# Side-chain swaps in a minibinder against a DUF2442 domain-containing protein

The target is a DUF2442 domain-containing protein from Alphaproteobacteria.

Target sequence: MIDVVKVLWVQPAGARRLRVRFSNGREGICDLSEMIGRDTPMLAPLADPGFFARAFVQMGTIAWPNGFDIDAIALHDEMLDAGRLEPALGGT

Starting minibinder: SIEALIREVEDTLEAGKKDMAVAGALRKMVEELQKPEPSHPELRRLVGQLRGLEVTSPQELSVIRSVAAFAN

Folding the sequences together gives this model.
């Protein structure tokens, strides 16, 4: 990990999926089904499609109205490892 | 010591950094503890986030205990 990445924007992209653009210019669709399937008190509200769609960018993370947020670096690295990120076009 | 606490959280973050839900709380804990005057309310909020994720790792549970003790 050489650079600190932040989320620049997020958009719902289907059931439990988000389109995400990072500060390094990479963009892709993440699938959060496995995370949400943990069905813990913090994550349970995300199982509701209307609540899930209320994701927003806060201080470079993706956050939800219940106070939960996800780590931009961990998300980026997971998406990169899964081949879900397009190469950087304008951030190089 | 606060330095020992920071190392404990950093080691736990390294072990769990691929879990995006847990890594968020741990990274924010490290950042907060590194401030000249760490906010106890913020640290307690982050402990609550980890508790609400129902973490089971011995390292994560130890972080919860250690950070909660520091922030209380």
């Amino acid at each position: 990990m050489i650079d600190v990445v932040k989320v620049l924007w997020v958009q719902p992209a289907g059931a439990r999926r988000l389109r995400v653009r990072f500060s390094n210019g990479r963009e892709g669709i993440c699938d959060l089904s496995e995370m949400i399937g943990r069905d813990t008190p913090m994550l349970a509200p995300l199982a509701d499609p209307g609540f899930f769609a209320r994701a927003f960018v806060q201080m470079g993370t993706i956050a939800w109205p219940n106070g939960f947020d996800i780590d931009a670096i961990a998300l980026h690295d997971e998406m990169l490892d899964a081949g879900r990120l397009e190469p950087a076009l304008g951030g190089t | 010591s606060i330095e020992a606490l920071i190392r404990e959280v950093e080691d736990t973050l390294e072990a769990g950094k691929k879990d995006m839900a847990v890594a968020g709380a741990l990274r924010k804990m490290v950042e907060e503890l590194q401030k000249p005057e760490p906010s106890h309310p913020e640290l307690r909020r982050l402990v609550g986030q980890l508790r609400g994720l129902e973490v089971t790792s011995p390292q994560e549970l130890s972080v919860i205990r250690s950070v909660a003790a520091f922030a209380n």

All structures and binding outcomes here are computer predictions, and none is a measurement.

## G48A/R65Q

The first candidate changes the binder's G48, which grazes target M42 from helix 3, and R65, which makes no lasting contact from helix 4. In terms of predicted binding, G48A/R65Q is an improvement over the starting design, and it becomes the parent sequence.

Neither new residue adds a contact, and binder M20 loses its packing against target L32, so the contacts do not explain the gain. Alanine may steady the helix better than glycine, but neither swap is tested alone.

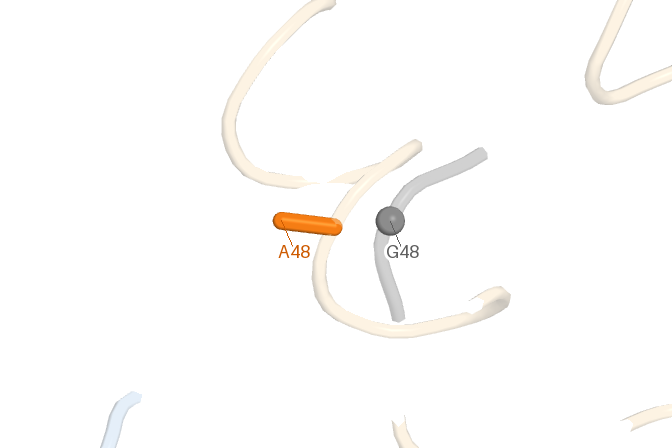
G48A is shown with the old residue in gray and the new in orange; target residues, blue in other close-ups, are too distant to be drawn. Throughout, dashed lines are the polar contacts of just the one model drawn; the discussion ignores those that don't recur across predictions.

## A21M

A21, in the binder's helix 2, rests against target M35 and F68. Due to A21M, the predicted interaction is severely undermined.

The model finds no reliable placement for this candidate. Methionine suits hydrophobic neighbors chemically, so the likely problem is size: alanine may already fill the available space.

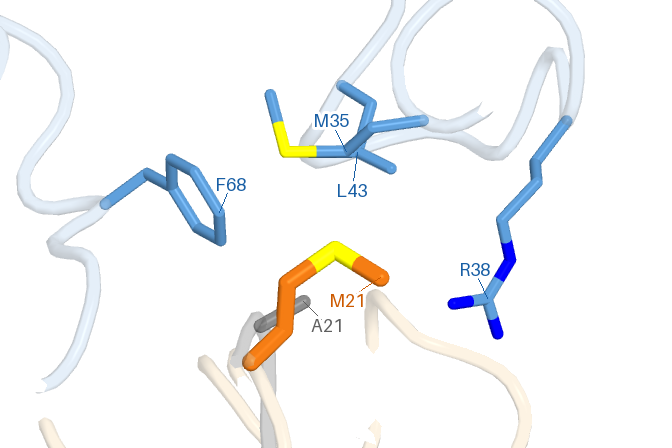
A21M is shown with target M35, R38, L43 and F68.

## K17R/A23I/R45K

On the binder, K17 brushes target A74, A23 lies against target D71, and R45 hydrogen-bonds to the backbone of target G67. Judged against the parent sequence, this variant's predicted hold on the target is looser.

I23 reaches both D71 and A74, and binder R27 adds packing on D71, but R17 and K45 make no stable contact. Binder M20 also loses target M35 and its backbone hydrogen bond with D71. The branched isoleucine may push helix 2 out of position, though the three swaps cannot be separated.

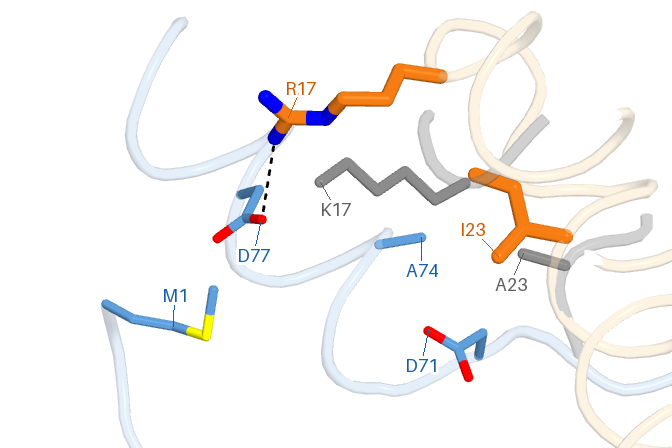
A23I and K17R are shown with target M1, D71, A74 and D77.

## L53F

L53, in the binder's helix 3, nestles among target M42, L43 and F68. When L53F is modeled, the complex is strongly destabilized.

No dependable binding geometry emerges. Since phenylalanine is also hydrophobic, this patch probably selects for shape, accepting leucine more readily than a broad, rigid ring.

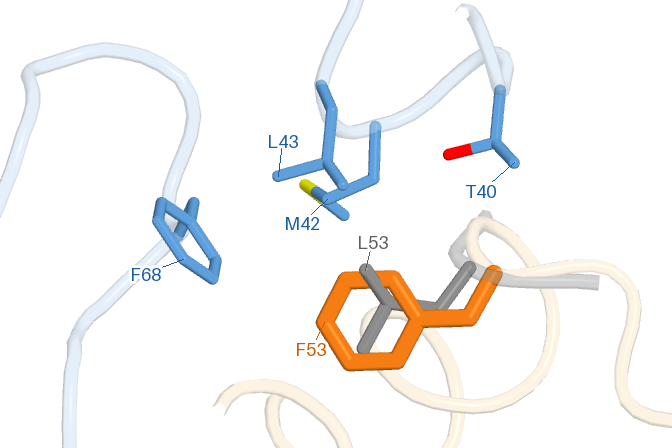
L53F is shown with target T40, M42, L43 and F68.

## R27W/K28L/R45Y

Binder R27 and K28 form salt bridges with target D71 and D69, respectively, while binder R45 hydrogen-bonds to the target's G67 backbone. As a result of R27W/K28L/R45Y, much predicted affinity is lost.

The candidate's position on the target becomes uncertain. Removing three positive charges near an acidic stretch is a plausible cause, although the added aromatic bulk could also matter.

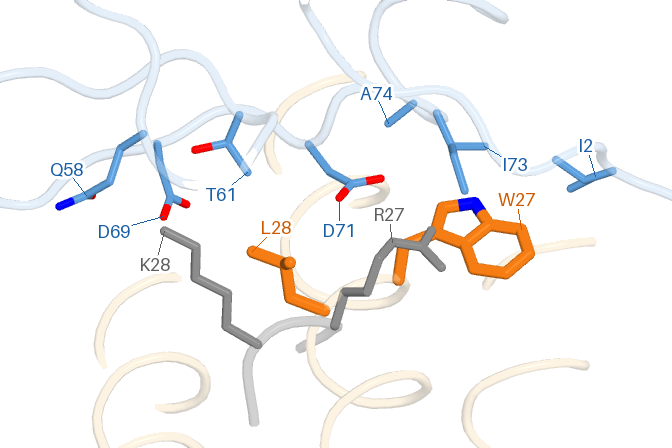
K28L and R27W are shown with target I2, Q58, T61, D69, D71, I73 and A74.

## D19E/E54M

Both positions lie in binder loops, where D19 pairs with target R38 and E54 leans on target T40 and P41. Introducing D19E/E54M is expected to lower binding.

E19 keeps the salt bridge and M54 keeps the packing. Binder M20 even regains target L32, and binder R27 packs against D71. The contacts offer no explanation for the decline.

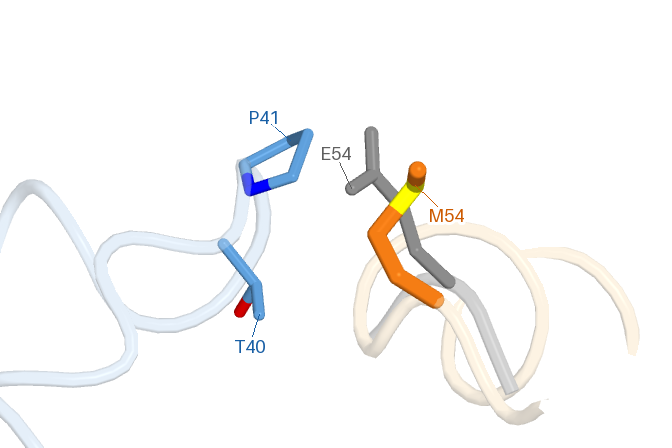
E54M is shown with target T40 and P41.

## A23H/Q49L

Binder A23 sits against target D71, and binder Q49, in helix 3, touches target M42 while hydrogen-bonding to D69. In terms of predicted binding, A23H/Q49L is a step backward from the parent sequence.

L49 retains M42, but its hydrocarbon side chain cannot hydrogen-bond to D69. H23 contacts A74 in place of D71, and binder M20 again loses its backbone bond with D71. That loss also accompanies isoleucine at 23, suggesting that bulk here displaces the helix, although either swap could account for the outcome.

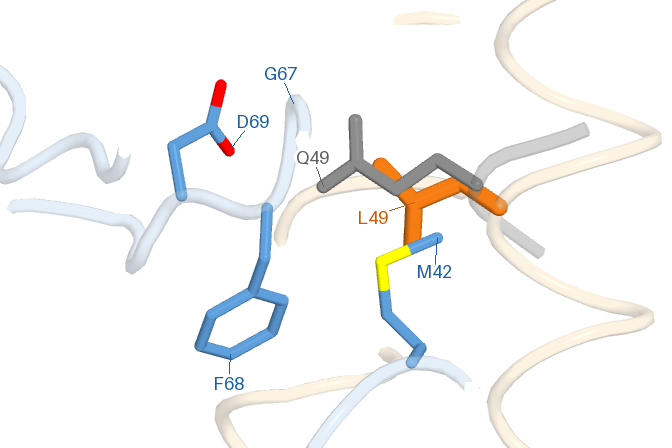
Q49L is shown with target M42, G67, F68 and D69.

## K28R/L53K/E54K

Binder K28 lies along target D69 and forms a salt bridge with it. Binder L53 meets target M42, L43 and F68, and E54 meets T40 and P41. Due to K28R/L53K/E54K, the modeled interaction is badly undermined.

No trustworthy complex results. A charged lysine in leucine's hydrophobic site is the likeliest culprit, but the charge reversal at 54 and the larger arginine at 28 may contribute.

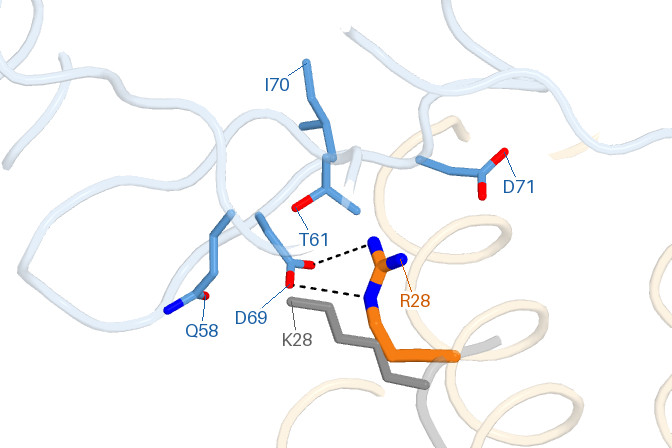
K28R is shown with target Q58, T61, D69, I70 and D71.

## G24A

G24, in the binder's helix 2, only skims target D69 and D71. Judged against the parent sequence, the G24A variant's predicted hold is much firmer, and the swap is carried forward.

A24 packs against target D69, I70 and D71, while binder M20 gives up contact with A74 and E78. The added methyl group probably fills a gap between the helix and the target. Alanine's preference for helical structure may help as well.

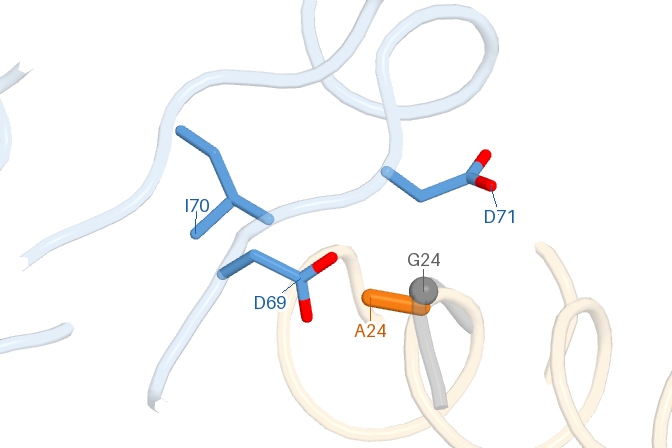
G24A is shown with target D69, I70 and D71.

## A21I/G52M

Binder A21 now rests on target F68. Binder G52, in helix 3, uses its backbone to hydrogen-bond with target T40 and the backbone of M42. When A21I/G52M is modeled, the complex is greatly destabilized.

The model cannot place this binder with confidence. Both swaps add bulk where the chains approach closely. Given the A21M result, crowding at 21 might suffice, leaving the effect of M52 unknown.

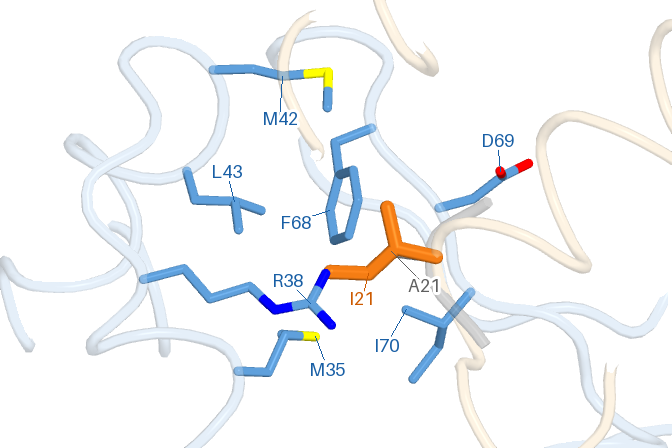
A21I is shown with target M35, R38, M42, L43, F68, D69 and I70.

## K17L/D19S/A21L

Binder K17 lightly touches target A74, D19 forms a salt bridge with target R38, and A21 contacts target F68. As a result of K17L/D19S/A21L, predicted affinity falls sharply.

The binding arrangement is unresolved. Serine cannot supply the charge that pairs with R38, and leucine presumably crowds position 21. The share of each swap is unknown.

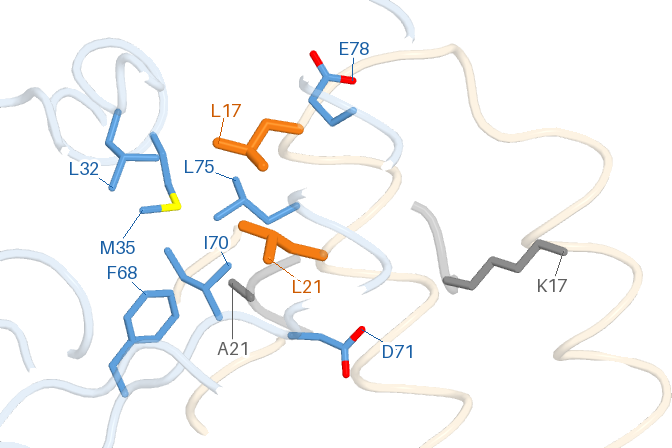
A21L and K17L are shown with target L32, M35, F68, I70, D71, L75 and E78.

## A21E/R27Y

Binder A21 faces the ring of target F68, and binder R27 pairs with target D71. Introducing A21E/R27Y is predicted to lower binding substantially.

No convincing fit is found. Glutamate brings both size and charge to a hydrophobic site, while tyrosine removes a salt bridge. Either could be responsible.

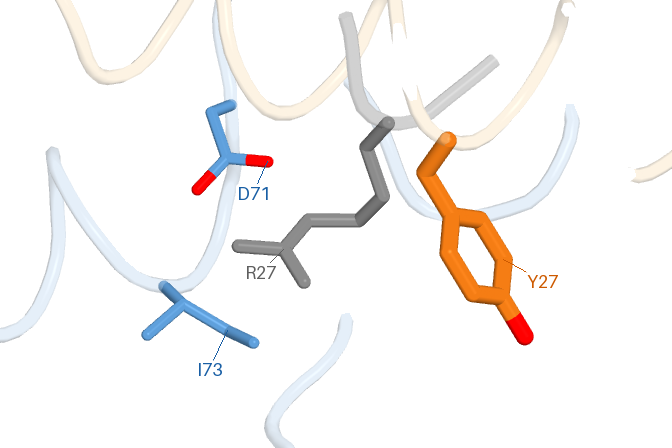
R27Y is shown with target D71 and I73, with the variant overlaid on the earlier design's pose.

## S39N

S39 lies in a binder loop with no persistent target contact. In terms of predicted binding, S39N is neither a clear gain nor a clear loss, and the parent sequence is retained.

N39 also stays clear of the target. Exchanging small polar residues away from the interface probably changes little.

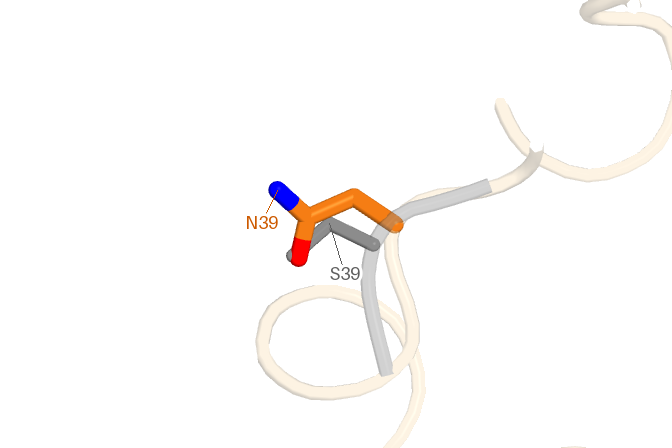
S39N is shown, with no target residue near enough to be drawn.

## A23Y

The methyl group of binder A23 lies against target D71. Due to A23Y, the computed interaction is heavily undermined.

The candidate has no well-defined position on the target. This isolated swap supports what the isoleucine and histidine variants suggest: larger residues at 23 probably keep helix 2 from seating closely.

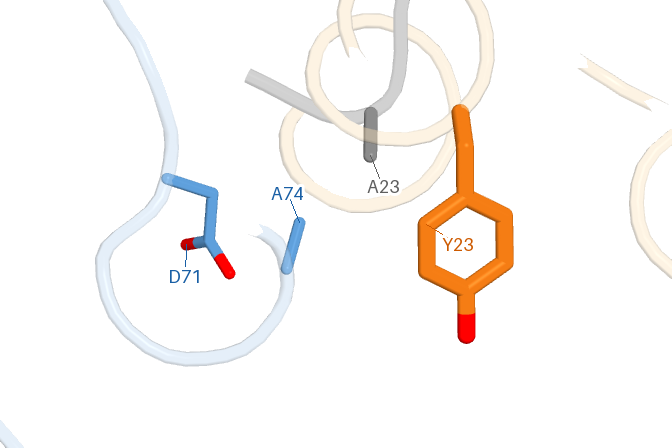
A23Y is shown with target D71 and A74.

## R45E

R45, in the binder's helix 3, donates a hydrogen bond to the backbone of target G67. Judged against the parent sequence, the R45E variant's predicted hold is far looser.

E45 makes no lasting contact, and binder Q49 shifts its hydrogen bond from target D69 to the G67 backbone. Beyond removing a donor, the swap places negative charge near a backbone carbonyl and the acidic D69, where it is probably repelled.

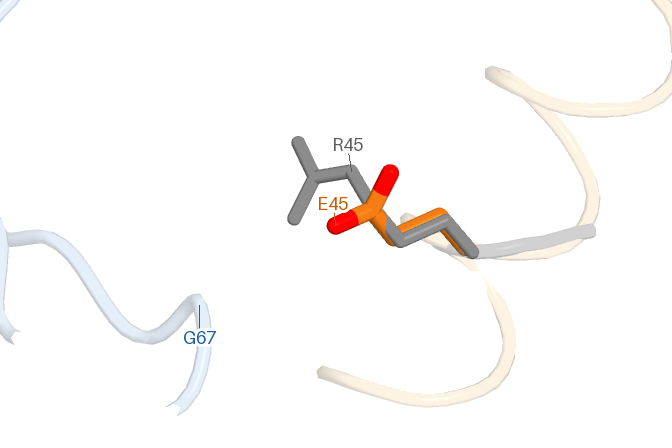
R45E is shown with target G67.

## M20N/A48M

Binder M20, in helix 2, packs among target L32, M35, I70 and L75 and shares a backbone hydrogen bond with D71. Binder A48 just reaches target M42. When M20N/A48M is modeled, the complex is severely destabilized.

No reliable pose remains. Short, polar asparagine is probably a poor substitute for methionine in this hydrophobic pocket, though added bulk at 48 cannot be excluded as a cause.

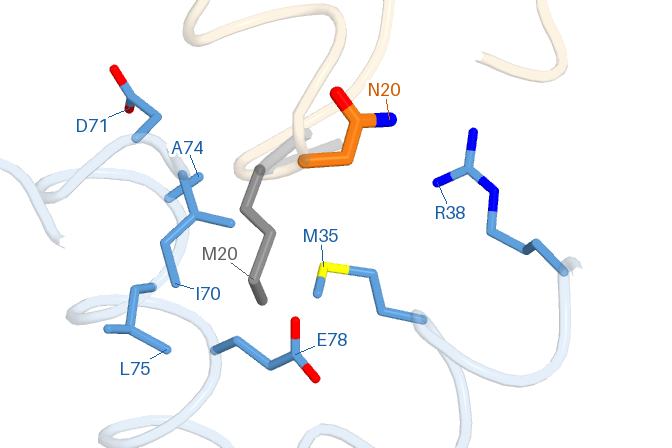
M20N is shown with target M35, R38, I70, D71, A74, L75 and E78, with the variant overlaid on the earlier design's pose.

## A25P/V30Y/L61E

Binder A25 and V30, in helix 2, and L61, in helix 4, all lack stable target contacts. As a result of A25P/V30Y/L61E, predicted affinity is gained, and this candidate becomes the parent sequence.

The new residues do not engage the target either. Binder L53 gains packing on target F68, while binder R45 loses its bond to G67, which is evidently dispensable here. A subtle adjustment of the binder's helices may be responsible, but no single swap can be credited, and proline within a helix is usually a liability.

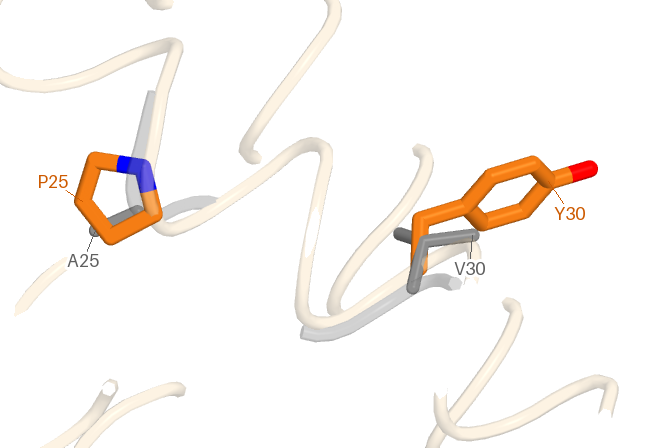
A25P and V30Y are shown, with no target residue near enough to be drawn.

## K17R/G52N

Binder K17 grazes target A74, and the backbone of binder G52 hydrogen-bonds to target T40 and M42. Introducing K17R/G52N is expected to lower binding.

R17 keeps the light contact, and N52 preserves the hydrogen bonds while adding packing on target P41 and M42. These contacts do not account for the loss. Glycine may better suit the backbone geometry, but R17 appears in an earlier weakened candidate too.

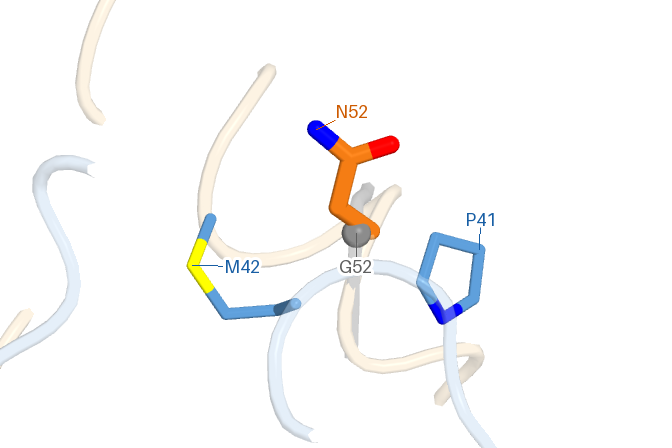
G52N is shown with target P41 and M42.

## The resulting design

The best design carries G24A/A25P/V30Y/G48A/L61E/R65Q. It has a confidently modeled interface and is predicted to bind far better than the starting minibinder.

Final sequence: SIEALIREVEDTLEAGKKDMAVAAPLRKMYEELQKPEPSHPELRRLVAQLRGLEVTSPQEESVIQSVAAFAN

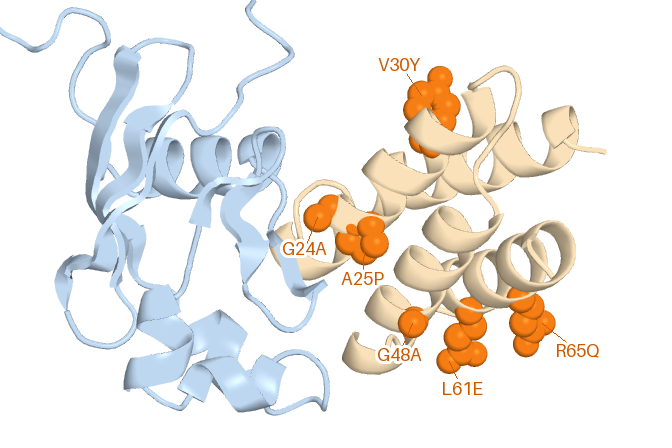
The final complex is shown with the target in pale blue, the binder in pale orange and the side chains that differ from the start as orange spheres.

## What this target wants from a binder

The predictions favor hydrophobic anchors on two helices. Binder M20 occupies the pocket formed by target L32, M35, I70 and L75, and binder L53 fits against target M42, L43 and F68. Every candidate that puts a polar residue at either position, or a ring at 53, fares much worse.

Between these anchors, they favor alanine at binder positions 21, 23 and 24. At 24, alanine in place of glycine gives the one large predicted gain traceable to a single swap. At 21 and 23, every larger residue tried belongs to a weaker candidate.

Around this core, the modeled interface pairs binder D19 with target R38, binder R27 with target D71, and binder K28 and Q49 with target D69. Binder G52 makes backbone hydrogen bonds to target T40 and M42, with binder E54 resting on T40 and P41. These residues are best retained, though they are only changed in combinations.

The predictions chiefly disfavor bulk at 21 and 23, a poorly matched side chain at either anchor, negative charge at binder position 45, and loss of the positive charges facing the target's aspartates.